The target is a YbjN domain-containing protein.

Target sequence: MAISFVNHAQELTYNRTLDYLKSSMFKDSMHVLEDEPKFNLLYKETTLIEVEVLPWEIHPWEDSEVAIVRASSHITVGSTVDADLIQFLLSENRKMRFGAFQLDEAGQILFVHSILGGENMDLLELESCLLSVAAIATRYDDIITATSPYSA

Starting minibinder sequence: MLTEWQREVVERTYKVFIEDPEFKNVSEEEYIKVMKELIENEGISIYHLRGARRLAKRRLLNQ

The predicted pose of the binder on its target:
């Protein structure tokens, strides 16, 4: 029923992210999960973005509480991701100023970008993060489909 | 089974789906049925929304 935050930084970051989203372009296209610090956003009626607010410890011996906002979007559709595609996307990571392509536990490809949260979280940076995740996921899904169309 | 929010997402993508002239006469009911089949029966994750819609287009053209 309620979110169990690990620390104050996570809770502060979550509330600031929620407040931003409620007044953003996503206000009518977001799903707030009841018991996880997570949002699902529908971008332009085409693309889902998963947003998580995570605690993050910079140094194991340091008292500082830190949290991040992590945005991700899926690239591939249900097919086996082969080594050529993985190598291509790993090479394309060099072009990314922020964020990277990653494999999830199921072997599917995401594009992921995280920003620092906290009291000084920049809302323009948050917006840019969400939009770039959506744009990059869309662009590379189009590229992958054009060069290696899903054969059904 | 689609959750309430997943069904709302699928319904909202219909507006973009019918912007393609080849599909403008496909009813919302028919579109949702195909998307539901892809997601529920064929294991396509709703988080792969663009891909699911692309597969729906292929299926509807083959009917």
């Amino acid at each position: 029923m309620a979110i169990s935050f690990v620390n104050h930084a996570q809770e502060l970051t979550y509330n600031r992210t929620l407040d931003y989203l409620k007044s953003s372009m996503f206000k009518d296209s977001m799903h707030v999960l009841e018991d996880e610090p997570k949002f699902n956003l529908l971008y332009k009626e085409t693309t889902l973005i998963e947003v998580e607010v995570l605690p993050w410890e910079i140094h194991p011996w340091e008292d500082s509480e830190v949290a991040i906002v992590r945005a991700s979007s899926h690239i591939t559709v249900g097919s086996t991701v082969d080594a050529d595609l993985i190598q291509f996307l790993l090479s394309e990571n060099r072009k990314m100023r922020f964020g990277a392509f990653q494999l999830d536990e199921a072997g599917q490809i995401l594009f992921v970008h995280s920003i620092l949260g906290g009291e000084n979280m920049d809302l323009l940076e948050l917006e840019s993060c969400l939009l770039s995740v959506a744009a990059i996921a869309t662009r590379y899904d189009d590229i992958i489909t054009a060069t290696s169309p899903y054969s059904a | 089974m689609l959750t309430e929010w997943q069904r709302e997402v699928v319904e909202r993508t219909y507006k973009v789906f019918i912007e393609d002239p080849e599909f403008k006469n496909v009813s919302e009911e028919e579109y949702i049925k195909v998307m539901k089949e892809l997601i529920e029966n064929e294991g396509i994750s709703i988080y792969h929304l663009r891909g699911a819609r692309r597969l729906a287009k292929r299926r509807l053209l083959n009917q």

All structures and binding effects described here are computed predictions; none come from measurements.

## Design 1: positions 12 and 13

We begin with p.Arg12Lys and p.Thr13Asn, which together are predicted to enhance binding. Both lie in the binder's first helix. Lys12 keeps arginine's hydrogen bond to the backbone of target Asp28 and its contact with Leu42, but loses target Ser29 and the salt bridge to Glu45. Where Thr13 only grazes target Glu45, the amide of Asn13 hydrogen-bonds to its backbone, and binder Arg50 now reaches target Thr46. The new bond may offset the lost salt bridge, though neither change is tested alone. This design becomes the running best.

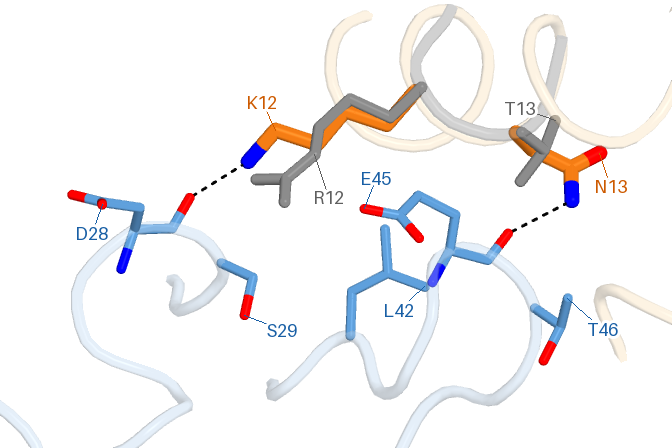
Changes p.Arg12Lys and p.Thr13Asn, with old side chains gray, new ones orange, and target Asp28, Ser29, Leu42, Glu45 and Thr46 blue. Each close-up shows one of several predicted models, with close polar atoms joined by dashes; the description keeps to bonds found in a majority of the models.

## Design 2: position 47

If p.Tyr47His is introduced, predicted binding stays about the same. In the binder loop before helix 3, Tyr47 rests against target Asn40, Leu48, Glu50 and His74. The smaller histidine ring keeps Glu50 and His74, suggesting that tyrosine's full reach is dispensable. The running best keeps Tyr47.

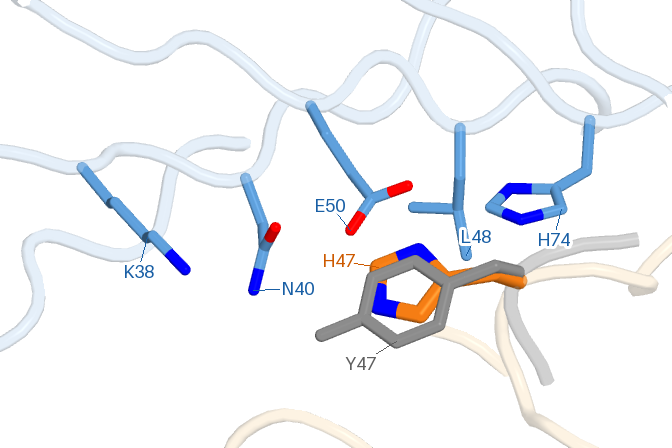
Change p.Tyr47His beside target Asn40, Leu48, Glu50 and His74.

## Design 3: positions 49 and 54

Following p.Leu49Ala and p.Arg54Phe, predicted binding is greatly reduced. In helix 3 of the running best, Leu49 lies against target Thr46, while Arg54 forms a salt bridge with target Asp141 and a hydrogen bond with Thr145. The variant cannot be placed reliably on the target, so its contacts are unknown. Alanine removes nonpolar surface and phenylalanine cannot replace arginine's polar bonds; either could be responsible. Neither is kept.

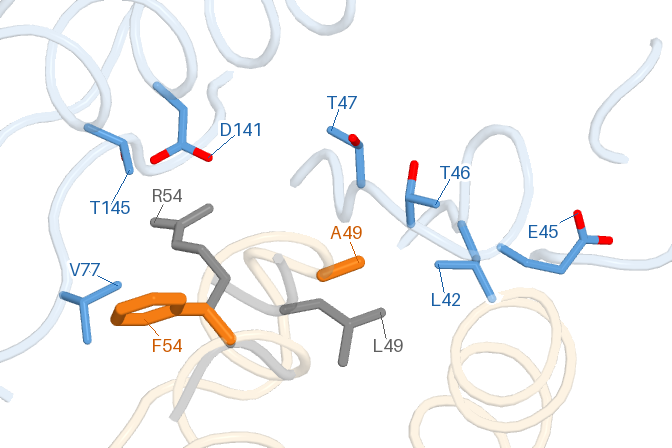
Changes p.Leu49Ala and p.Arg54Phe laid onto the earlier design's pose, near target Thr46, Asp141 and Thr145.

## Design 4: positions 9 and 49

With p.Val9Ser and p.Leu49Thr, the interface is expected to be far worse than that of the running best. Binder Val9, in helix 1, normally meets Leu42 and Leu48 on the target's strands, and binder Leu49 meets target Thr46. No dependable complex emerges. Both replacements are smaller and more polar, which plausibly weakens hydrophobic packing, and both are dropped.

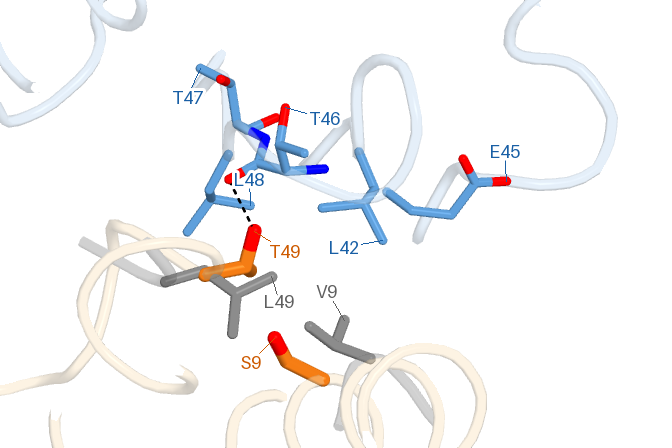
Changes p.Val9Ser and p.Leu49Thr with target Leu42, Thr46 and Leu48.

## Design 5: position 48

The change p.His48Ser is predicted to make a tighter binder than the running best. In the binder loop, His48 touches target His74 through Val77 and hydrogen-bonds to Asp141 and the backbones of Thr76 and Val77. Serine retains just the Thr76 backbone bond and contact with Val77. A shorter contact list does not explain the gain; perhaps a small polar residue fits this target loop with less strain. Ser48 joins the running best.

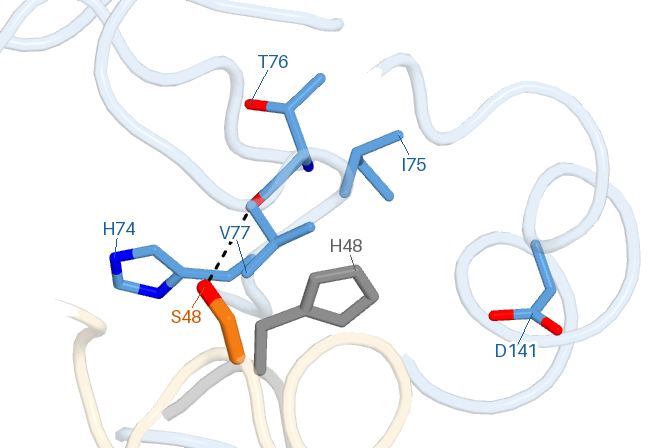
Change p.His48Ser beside target His74, Thr76, Val77 and Asp141.

## Design 6: positions 9 and 54

For p.Val9Ala with p.Arg54Asp, the computed outcome is a much looser binder. In the running best, Val9 contacts target Leu48, and Arg54 forms salt bridges with target Asp141 and Asp142. The variant's placement is uncertain, but aspartate would bring a negative charge to an acidic patch, and alanine would cover less of the leucine. The two effects cannot be separated, and neither change is retained.

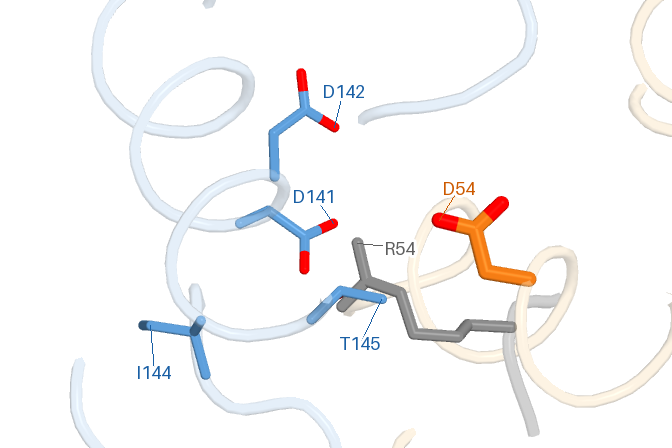
Change p.Arg54Asp with target Asp141, Asp142 and Thr145.

## Design 7: position 49

Next comes p.Leu49Lys, and the prediction is sharply reduced binding. Binder Leu49 sits against target Thr46 and Leu48; with lysine, no convincing bound arrangement appears. This single change shows that position 49 matters in itself, probably because a charged group is costly to bury where leucine packs. Leu49 stays.

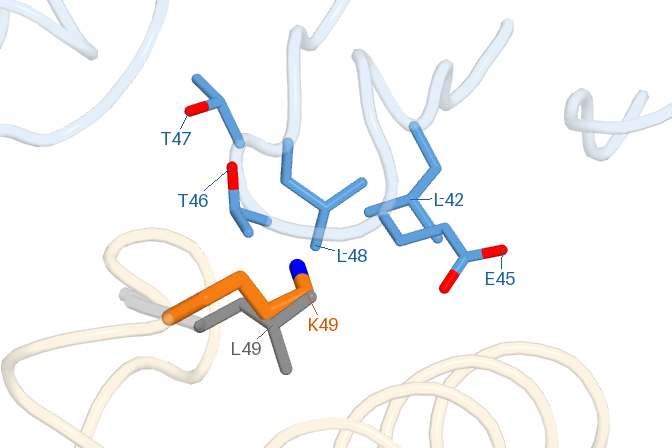
Change p.Leu49Lys near target Thr46 and Leu48.

## Design 8: positions 12, 16, 42 and 55

If p.Lys12Ala, p.Val16Ile, p.Glu42Gln and p.Leu55Asp are introduced, the predicted verdict is severe impairment. Beforehand, binder Lys12 bonds to the backbone of target Asp28, Val16 meets target Glu45 and Thr46, and Leu55 meets target Val77. Binder Glu42 has no stable partner on the target. Shortening residue 12 or charging residue 55 could hurt, but without a trustworthy structure or separate tests the cause stays open. The set is discarded.

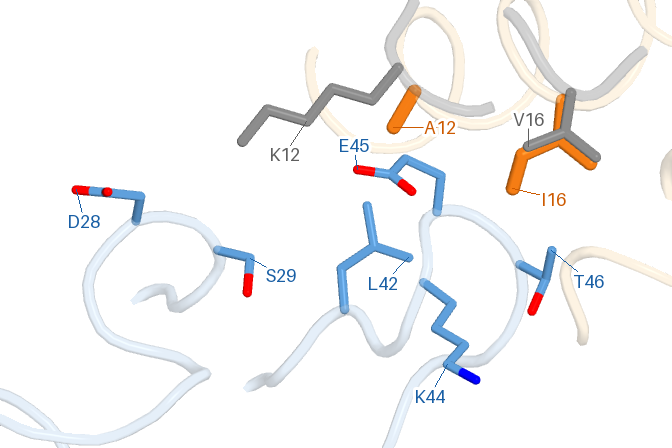
Changes p.Lys12Ala and p.Val16Ile laid onto the earlier design's pose, with target Asp28, Leu42, Glu45 and Thr46.

## Design 9: position 42

Following p.Glu42Tyr, modelled binding drops steeply. Binder Glu42, in helix 2, makes no lasting contact with the target, and the variant has no reliable placement, so contacts do not explain this result. Even a position outside the visible interface may be sensitive. Glu42 stays.

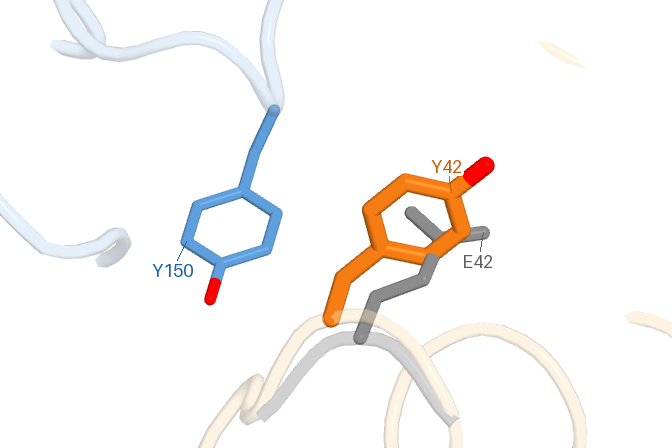
Change p.Glu42Tyr laid onto the earlier design's pose, with target Tyr150.

## Design 10: positions 12, 43, 44 and 52

With p.Lys12Ile, p.Gly43Ala, p.Ile44Lys and p.Ala52Leu, the predicted interface is much poorer than that of the running best. There, binder Lys12 engages target Asp28 and Leu42, Ile44 leans on target Val77, Ala52 just brushes that valine, and Gly43 has no regular target contact. How the variant would sit is unresolved. Isoleucine cannot make a side-chain hydrogen bond, Lys44 puts charge at a nonpolar contact, and replacing glycine may strain the loop. Any of these could contribute, and the running best stands.

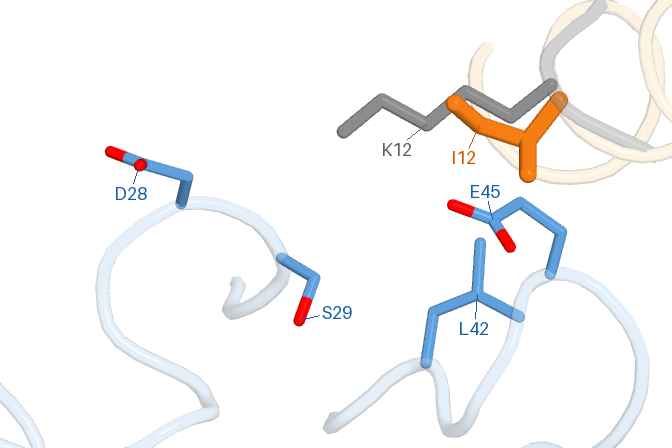
Change p.Lys12Ile laid onto the earlier design's pose, near target Asp28, Ser29, Leu42 and Glu45.

## Design 11: position 55

The change p.Leu55Tyr is expected to make a far looser binder. Leu55, in binder helix 3, contacts target Val77, and the tyrosine variant finds no well-defined position on the target. The site may suit a compact aliphatic side chain better than a long aromatic one with a polar tip. Leucine is retained.

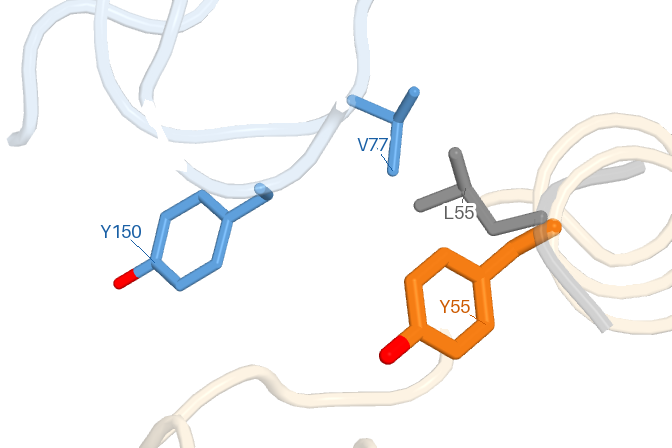
Change p.Leu55Tyr laid onto the earlier design's pose, with target Val77 and Tyr150.

## Design 12: positions 12, 41, 47 and 52

For p.Lys12Arg, p.Asn41Lys, p.Tyr47His and p.Ala52Leu together, the computed outcome is a tighter binder. Arg12 recovers target Ser29 and the salt bridge to Glu45, now alongside binder Asn13. Binder His47 contacts target Asn40, Glu50 and His74, giving up tyrosine's hydrogen bond to Asn40 and contact with Leu48. Binder Lys41 has no consistent target partner, and Leu52 only skims target Val77. Elsewhere, hydrogen bonds appear from binder Ser48 to target His74 and from binder Arg50 to target Thr46.

These added polar bonds are a plausible explanation, especially as p.Tyr47His alone is neutral in an earlier background, but no single change can take the credit. All four enter the running best.

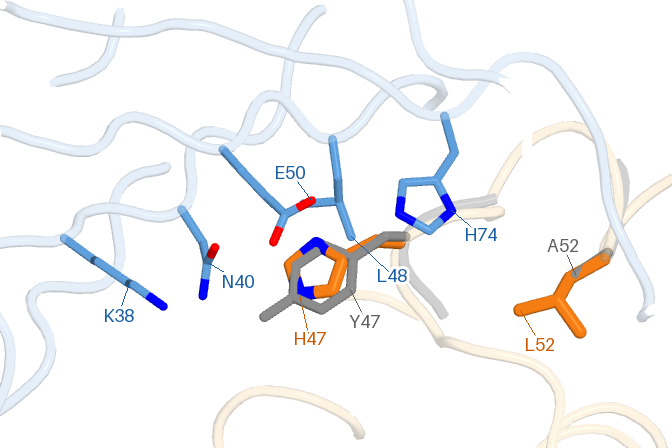
Changes p.Tyr47His and p.Ala52Leu, with target Asn40, Leu48, Glu50 and His74.

## Design 13: position 50

Turning to p.Arg50Val, the prediction is greatly reduced binding. From binder helix 3, Arg50 spans two parts of the target: it hydrogen-bonds to strand residues Thr46 and Thr47, and reaches a helix to touch Thr138 and form a salt bridge with Asp141. Valine still touches Thr47 and Asp141 but makes none of those bonds, and binder Ser48 loses its bond to target His74. Arginine's length and polar tip both appear useful, and it stays.

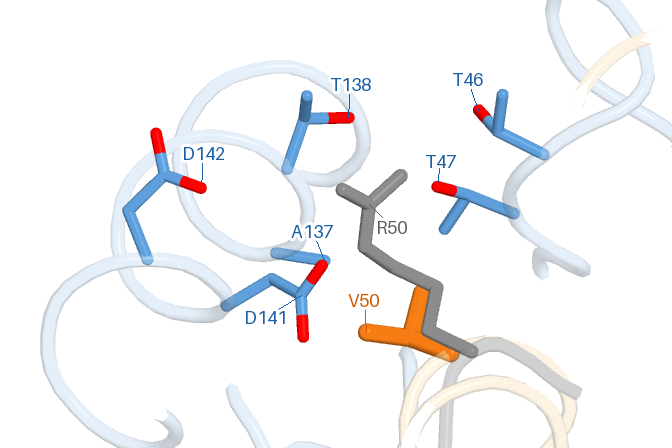
Change p.Arg50Val among target Thr46, Thr47, Thr138 and Asp141.

## Design 14: positions 50 and 52

If p.Arg50Leu and p.Leu52Ile are introduced, binding is predicted to suffer. Binder Leu50 contacts target Thr46, Thr47, Ala137 and Asp141, again without arginine's polar bonds. Binder residue 52 still hardly meets target Val77. Binder Lys57 and Leu61 gain contact with target Tyr150, while His47 loses target Glu50. Leucine's longer reach may explain why the loss is milder than with valine, though the second change clouds the comparison. Neither is kept.

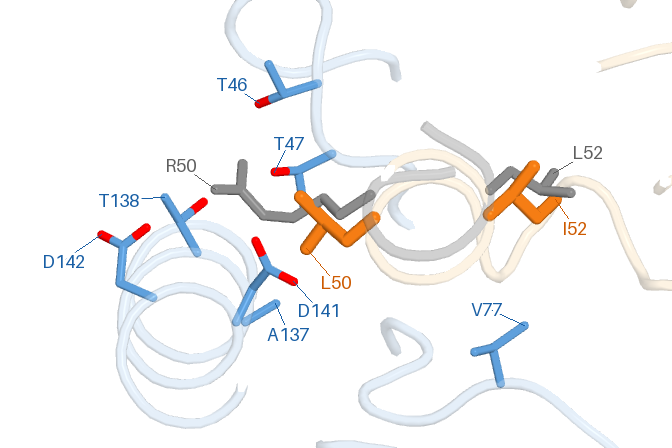
Changes p.Arg50Leu and p.Leu52Ile with target Thr46, Thr47, Val77, Ala137 and Asp141.

## Design 15: positions 45 and 48

Following p.Ser45Asn and p.Ser48Asp, predicted binding is reduced. Binder loop residue 45 only grazes target His74 in either form. Binder Ser48 hydrogen-bonds to target His74 and the Thr76 backbone, whereas Asp48 makes only glancing contact with the stretch from His74 to Gly78. Binder Trp5 also shifts its contacts, and Arg50 loses its bond to target Thr46. Aspartate's charge and lack of a hydrogen-bond donor are plausible causes, although that change is not isolated. Both serines remain.

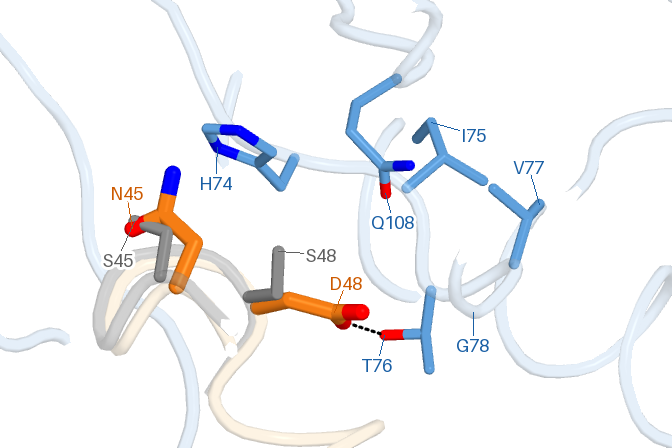
Changes p.Ser45Asn and p.Ser48Asp beside target His74, Thr76, Val77 and Gly78.

## Design 16: positions 47, 49, 50 and 58

With p.His47Glu, p.Leu49Phe, p.Arg50Lys and p.Arg58Tyr, the modelled interface is far worse than that of the running best. Binder Arg58 scarcely reaches target Ala152, but His47, Leu49 and Arg50 all engage the target's strands. No credible complex is obtained. Glu47 might repel target Glu50, phenylalanine might crowd target Thr46 and Leu48, and lysine may not reproduce arginine's spread of hydrogen bonds. None is carried forward.

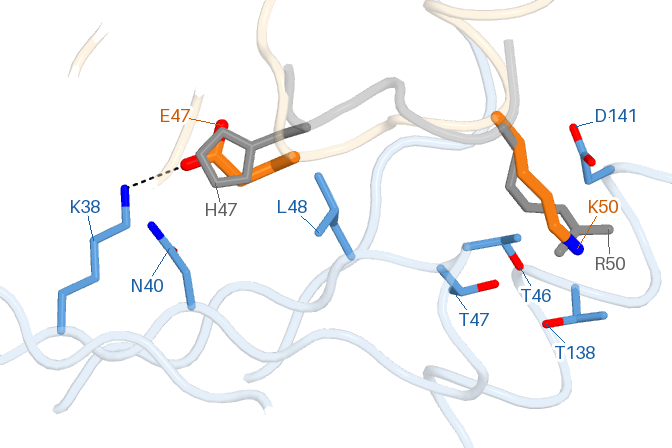
Changes p.His47Glu and p.Arg50Lys with target Asn40, Thr46, Thr47 and Asp141.

## Design 17: positions 12, 46, 47 and 55

Together, p.Arg12Gln, p.Ile46Ala, p.His47Phe and p.Leu55Phe are predicted to make a much looser binder. The bound geometry is uncertain, leaving only the old contacts to reason from. Glutamine cannot keep the salt bridge to target Glu45, and alanine trims the loop side chain resting on target Leu48. The phenylalanines remove ring polarity beside target Glu50 and His74 and add bulk beside Val77. Their separate contributions are unknown, and the running best is unchanged.

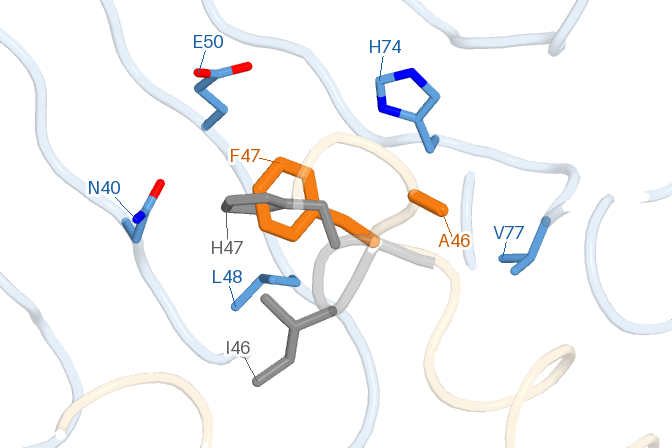
Changes p.Ile46Ala and p.His47Phe near target Asn40, Leu48, Glu50 and His74.

## The overall best

Design 12 is the overall best, with a confidently modelled interface and far better predicted binding than the start. It carries p.Thr13Asn, p.Asn41Lys, p.Tyr47His, p.His48Ser and p.Ala52Leu, with position 12 back at arginine.

Final sequence: MLTEWQREVVERNYKVFIEDPEFKNVSEEEYIKVMKELIEKEGISIHSLRGLRRLAKRRLLNQ

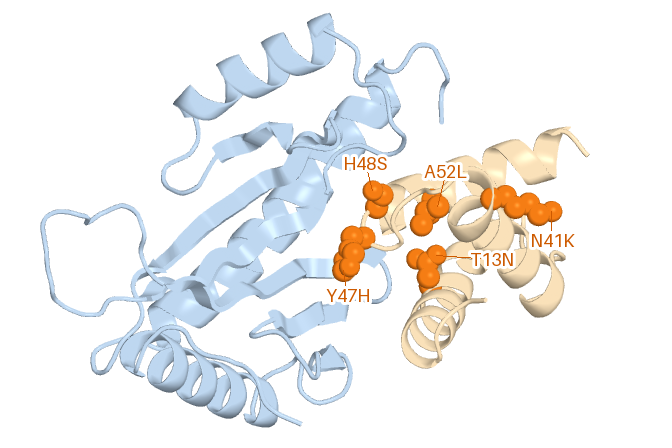
The whole final complex, with the target pale blue, the binder pale orange and side chains that differ from the start as orange spheres.

## What this target wants

The predictions favor nonpolar side chains against the target's strands around Thr46 and Leu48, supplied by binder Trp5, Val9, Val16, Ile46 and Leu49. The evidence is strongest for Leu49; the others rest on contacts or combined changes. Beside target Val77, leucine is favored at binder position 55.

Around this patch, the predictions favor arginine facing acidic residues: binder Arg50 and Arg54 toward target Asp141, and, less firmly, Arg12 toward target Glu45, whose backbone also bonds to binder Asn13. Of these arginines, only Arg50 is tested alone. The binder loop does best with a small, neutral hydrogen-bonding residue, serine, at 48, and accepts histidine or tyrosine at 47.

The predictions argue against charge at binder position 49, aliphatic replacements for Arg50, and tyrosine at 42 or 55. More tentatively, because the changes come in groups, they also disfavor shrinking Val9 or Leu49 and placing acidic side chains at binder positions 47, 48, 54 or 55.